Substitutions in a nanobody against a HicB family antitoxin

The target is a type II toxin-antitoxin system HicB family antitoxin from Longimicrobium sp.

Target sequence: MIYRDYTASYEFDADDGVLHGRVEGIRDIVTFEAERVEDLEREFQISVDVYLEHCARKGREPNRPGEQRKRAAS

Starting nanobody, numbered sequentially along the chain: QVQLVESGGGLVQAGGSLRLSCAASGRSLSTYNMGWFRQAPGKEREFVAVVEGIGGSTDYAHSVKGRFTISRDNAKNTVYLQMNSLKPEDTAVYYCAVGRIFTRSGDPDYWGQGTQVTVSS

Computed backbone of the complex, before any changes:
Amino acid sequence: MIYRDYTASYEFDADDGVLHGRVEGIRDIVTFEAERVEDLEREFQISVDVYLEHCARKGREPNRPGEQRKRAAS
Amino acid sequence: QVQLVESGGGLVQAGGSLRLSCAASGRSLSTYNMGWFRQAPGKEREFVAVVEGIGGSTDYAHSVKGRFTISRDNAKNTVYLQMNSLKPEDTAVYYCAVGRIFTRSGDPDYWGQGTQVTVSS
């Protein structure tokens, strides 16, 4: 799954009975879950949009895959 | 409705140890990311540690790495912070934080009430 340059992986979590997704390749943690496979892409896109909105609200640059190697100058 | 109850704070001498606990209720949080922030008097709240819900990966602030260990017990819906080699600079109110999104700038889904940790020299 790709959305706004972010990628995600997912797995079935048998203990909680949900599909659990994680945005990959960034230091910040962005996760989502869905009950059905057909909901995964929507939940992924929502989580990315919420993450980016949070970063904008804080005046902070979002982490980006492959670009997170930039030094964070205070 | 999720509620976070923190415990384990207190007064300790420099070089000592404390273990903070944050017990969650209301639902299973096994897939949520859980962690800790702290706020010293006159300072901004800062990230301390996080453990991911799935996979159990951890991350730490540079100032505590090697001294603090975060862990979780999903059966008890609880996150722990083992704090060793405590320094006066670790004095702060420590806040439990839980969320699907967990950033170092802090905007989790849920916050605890905070527990005071005071490290005397």

All structures and binding effects described here come from computation, not from measurement.

Relative to the starting design, E52->D + R100->Y + R104->Q makes the predicted interaction with the target much weaker. The mutant cannot be placed reliably, so only the original contacts are known. In CDR2, E52 pairs with target R22. In CDR3, R100 pairs with target E33, while R104 lies against the similarly charged target R27. Shortening the acid and removing the charge at 100 plausibly endanger both salt bridges.

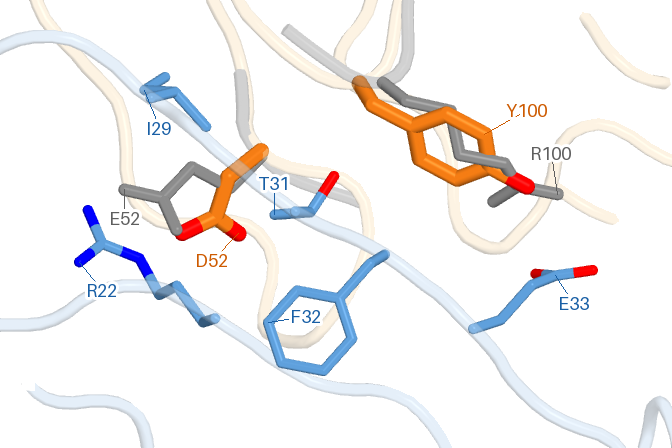
R100->Y and E52->D, overlaid on the earlier design's pose near target R22, I29, T31 and E33, with old side chains gray, new ones orange and target residues blue. Here and below, any dashes link polar atoms that lie close in one sampled model; the text follows the consensus of the predictions, so the two can differ.

The combination I54->F + R100->K + S105->N in the binder is predicted to strengthen binding. In CDR2, F54 keeps the isoleucine's contacts with target D13 and H20 and also reaches E11, suggesting that a broad ring suits this strand surface. K100 preserves the salt bridge to target E33 and the backbone hydrogen bonds to target T31, and N105 touches target R60 as serine did. Hydrogen bonds from binder T31 to target E33 and binder G106 to target K58 disappear. Although no substitution can be credited alone, this mutant becomes the working design.

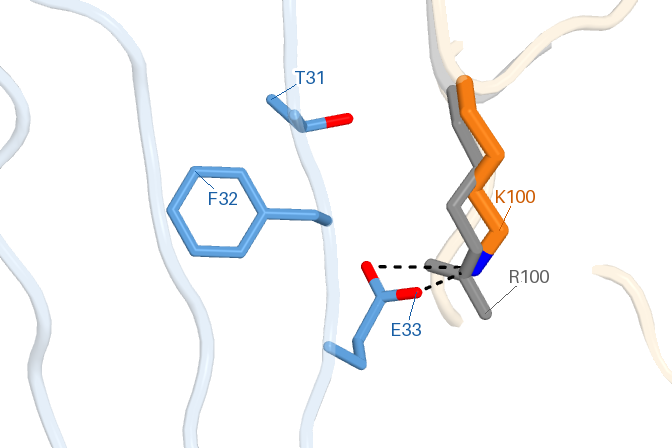
R100->K beside target T31, F32 and E33.

The modelled interaction between the target and the F102->L + R104->S + N105->D mutant suffers. In CDR3, L102 keeps the backbone hydrogen bond to target I29. S104 trades contact with target R27 for hydrogen bonds to D28 and R60, and D105 forms a salt bridge with that same R60. These apparently favorable contacts do not explain the decline, and the working design stands.

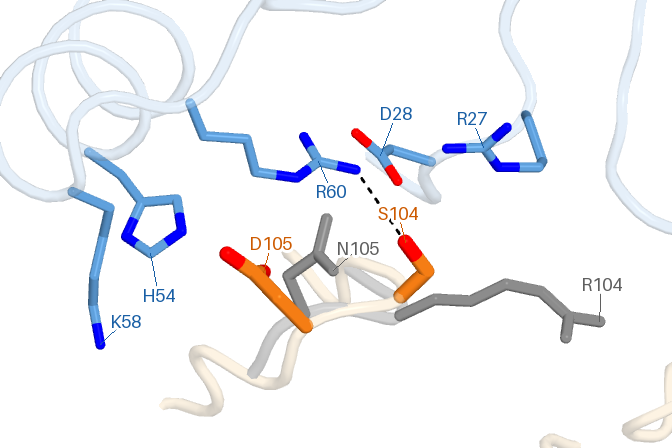
N105->D and R104->S near target R27, D28 and R60.

Compared with the working design, E52->L + F102->Y makes predicted binding much weaker, and no dependable pose emerges. Leucine might preserve the glutamate's contact with target I29, but it cannot pair with R22. Tyrosine adds a hydroxyl where the binder backbone meets target I29. The missing salt bridge is a reasonable suspect, though either change may contribute.

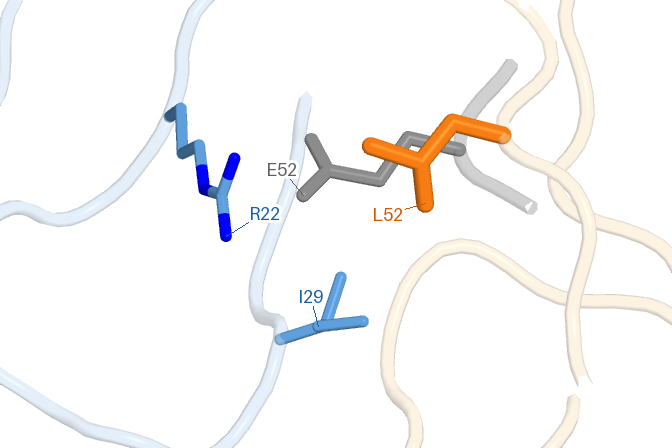
E52->L beside target R22 and I29.

Introducing T31->Y + D107->S into the binder is expected to weaken binding. In CDR1, Y31 retains contact with target D16 and E33, adds a hydrogen bond to D16 and reaches H20, but neighboring binder S30 loses its own bond to D16. In CDR3, D107 lies against target H54 and pairs with R57, whereas S107 only grazes the helix. The loss there may outweigh the tyrosine's gains.

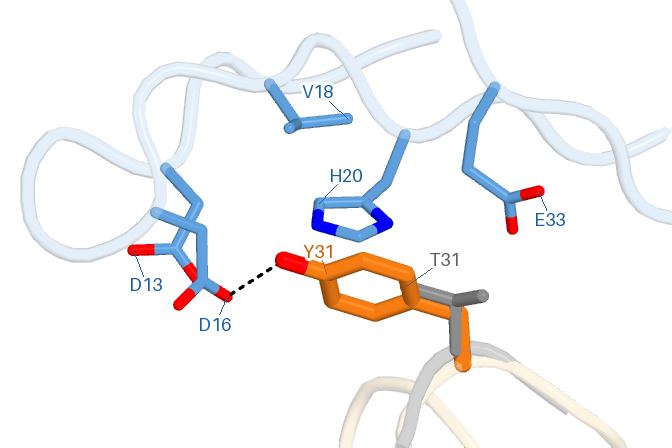
T31->Y among target D13, D16, H20 and E33.

The predicted interaction with the N33->E + F102->M mutant suffers greatly, leaving its position uncertain. In the working design, N33 of CDR1 hydrogen-bonds to target T31, close to where F102 pairs with the target backbone. A longer, charged residue at 33 and a flexible chain replacing the ring could each unsettle this region.

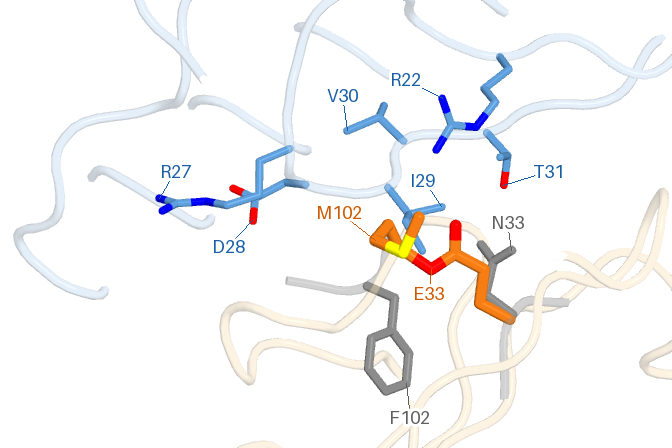
N33->E and F102->M, overlaid on the earlier design's pose near target I29, V30 and T31.

Against the working design, N33->S + F54->R + R104->Y makes the computed interaction weaker. S33 loses the hydrogen bond to target T31. R54 hydrogen-bonds to target H20 but gives up the ring's contacts with E11 and D13, even though both are acidic. Y104 stays against target R27 and bonds to D28 through its backbone. Binder S30 and T31 also leave target D16, so the decline may reflect a general loosening of CDR1 and CDR2.

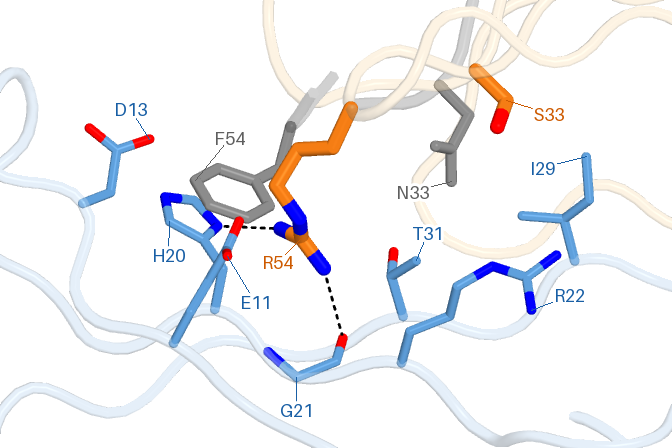
F54->R and N33->S near target E11, D13, H20, I29 and T31.

The set F54->Y + K100->Y + G106->W is predicted to weaken binding greatly, and the model finds no convincing arrangement. Tyrosine at 100 again removes the charge facing target E33. Tryptophan replaces a CDR3 glycine that only skims target K58 and may restrict the loop. The added hydroxyl at 54 cannot be judged separately.

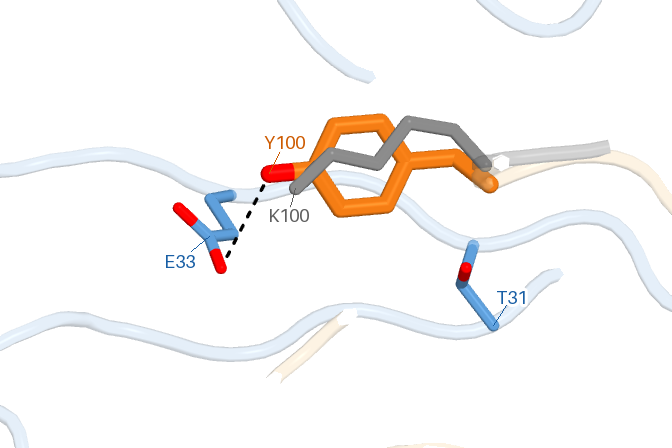
K100->Y beside target T31 and E33.

The modelled interaction with the T31->K + K100->R + F102->Y mutant suffers heavily, with no trustworthy pose. Arginine at 100 already pairs with target E33 in the starting design, so suspicion falls on the other changes. Lysine at 31 would seem to complement target D16 and E33, but nearby opposite charges evidently do not guarantee a fit.

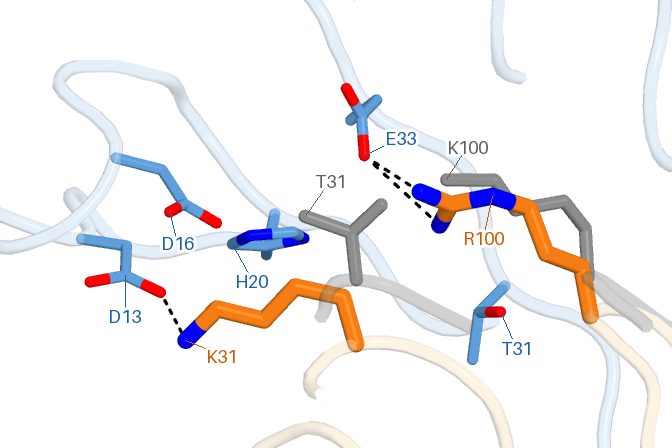
K100->R and T31->K near target D13, D16, T31 and E33.

Relative to the working design, S30->Q + N33->S + E52->D makes predicted binding much weaker, and the binder's placement is unresolved. The original residues bond to target D16, T31 and R22, respectively. Each replacement stays polar but changes length, which suggests that reach matters as well as chemical class.

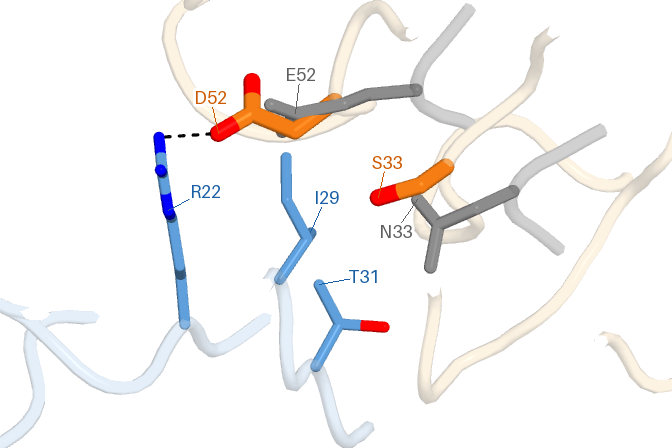
E52->D and N33->S near target R22, I29 and T31.

The pair N33->S + R104->K in the binder is expected to weaken binding greatly. S33 again lacks the bond to target T31, and K104 makes only glancing contact with target R27 and D28. Binder K100 also loses its close fit against target E33, and N105 leaves target R60. A new backbone bond from binder D107 to target H54 apparently does not compensate.

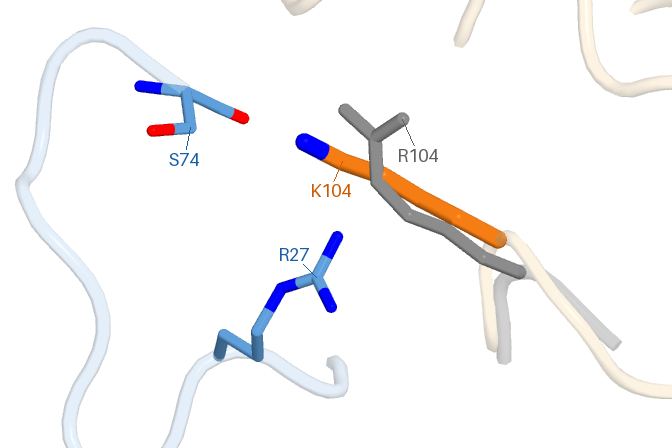
R104->K shown with target R27 and S74.

The predicted interaction between the target and the T103->G + N105->S mutant benefits. Glycine gives up the threonine's close contacts with target D28 and Y51, but the rest of CDR3 engages more fully. S105, the starting residue restored, bonds through its backbone to target D28 and R60 and through its hydroxyl to the backbone of E61. Binder G106 now bonds to target D28, while D107 bonds to target H54 and pairs with R60. Since the starting serine lacks these bonds, glycine may be letting the loop settle differently, though it is not tested alone. This mutant becomes the working design.

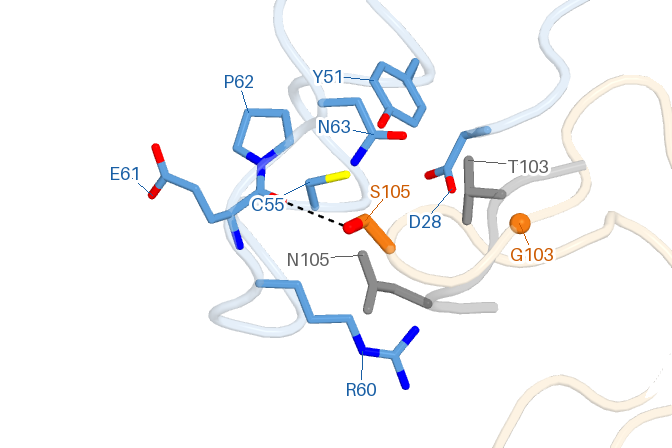
N105->S and T103->G near target D28, Y51, R60 and E61, with the earlier binder overlaid on the mutant's pose.

Compared with this working design, N33->Y + F102->L makes the computed interaction much weaker, and no reliable complex results. A bulky ring replaces the small amide that bonds to target T31. Leucine at 102 keeps its backbone bond to target I29 in an earlier mutant, so tyrosine is perhaps the likelier disruption, but that mutant is also predicted to bind less well.

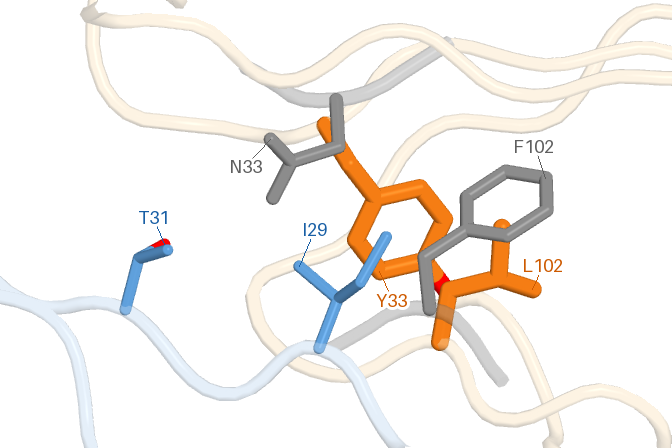
F102->L and N33->Y beside target I29 and T31.

The combination S30->N + I101->N is predicted to weaken binding sharply, leaving the pose undetermined. I101 of CDR3 rests on a hydrophobic patch formed by target V30 on a strand and V50 and Y51 on the helix. Burying a polar amide there is probably costly, and N30 may also disturb the bond to target D16.

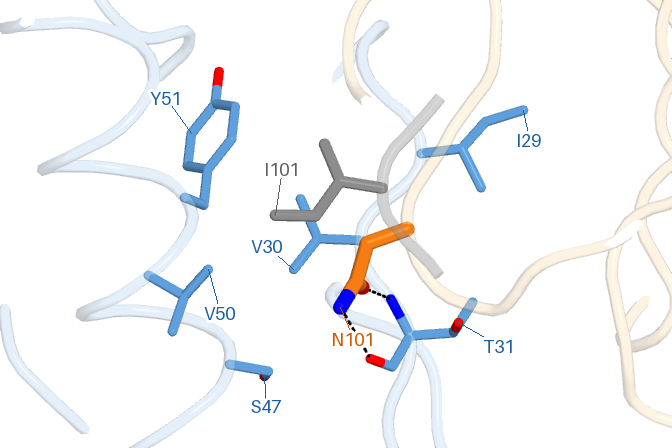
I101->N among target V30, S47, V50 and Y51.

The modelled interaction with the S57->G + K100->L mutant suffers greatly, again without a credible pose. S57 of CDR2 has no persistent target contact, although glycine could loosen its loop. The more direct explanation is that leucine, like tyrosine, cannot pair with target E33.

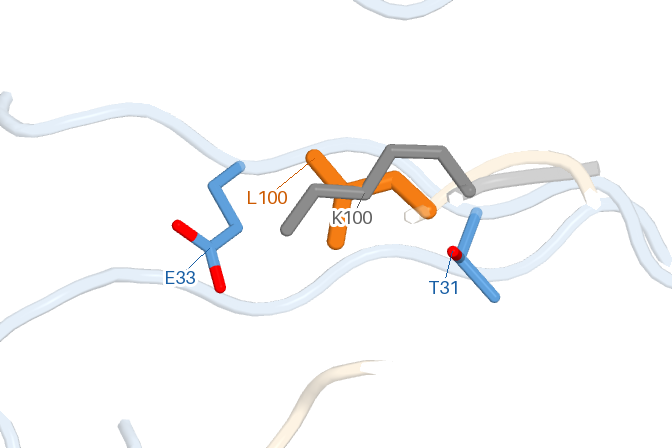
K100->L beside target T31 and E33.

Relative to the working design, R104->Q + D107->W makes the predicted interaction stronger. Q104 keeps a backbone bond to target D28 while removing a positive charge beside R27. W107 retains the backbone bond to target H54 and lies against that histidine, which an aromatic ring may suit. The aspartate's salt bridge to target R60 is lost, but binder framework residue E44 takes over the pairing. Both substitutions are kept, their separate shares unknown. The presence of Q104 in the first mutant shows how a substitution's companions can obscure its value.

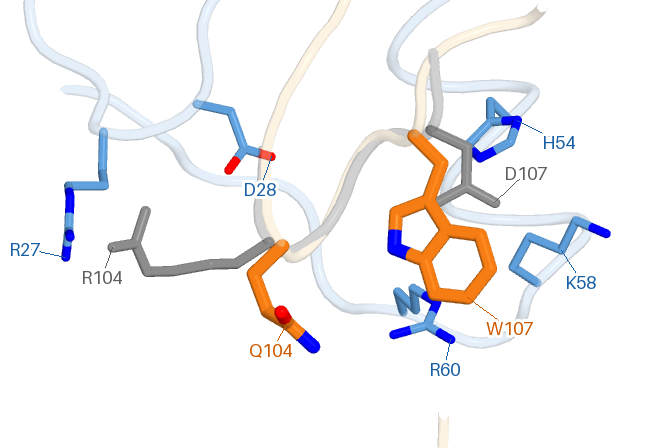
D107->W and R104->Q near target R27, D28, H54 and R60.

This last mutant is the best overall and is predicted to bind far better than the starting design, with a confidently modelled interface. It carries I54->F + R100->K + T103->G + R104->Q + D107->W.

Final sequence: QVQLVESGGGLVQAGGSLRLSCAASGRSLSTYNMGWFRQAPGKEREFVAVVEGFGGSTDYAHSVKGRFTISRDNAKNTVYLQMNSLKPEDTAVYYCAVGKIFGQSGWPDYWGQGTQVTVSS

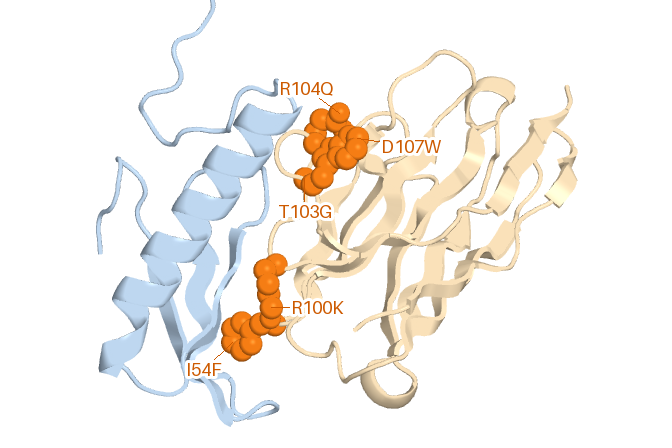
The whole final complex, with the target pale blue, the binder pale orange and side chains that differ from the start as orange spheres.

The predictions favor a binder that pairs CDR3 backbone with target I29 and T31 and places a hydrophobic I101 on target V30, V50 and Y51. Around this core they favor lysine or arginine at 100 for target E33, the full reach of E52 for target R22, and D59 for target R27. Binder S30 and N33 supply hydrogen bonds to target D16 and T31, and F54 covers target E11, D13 and H20. Farther along CDR3, the preferred combination is small residues at 103, 105 and 106, neutral glutamine at 104 and tryptophan against target H54.

The predictions disfavor an uncharged residue at binder position 100, a shortened or neutralized E52, a polar residue at 101, and replacement of N33 or F102. Because every mutant combines substitutions, these preferences remain inferences rather than isolated effects.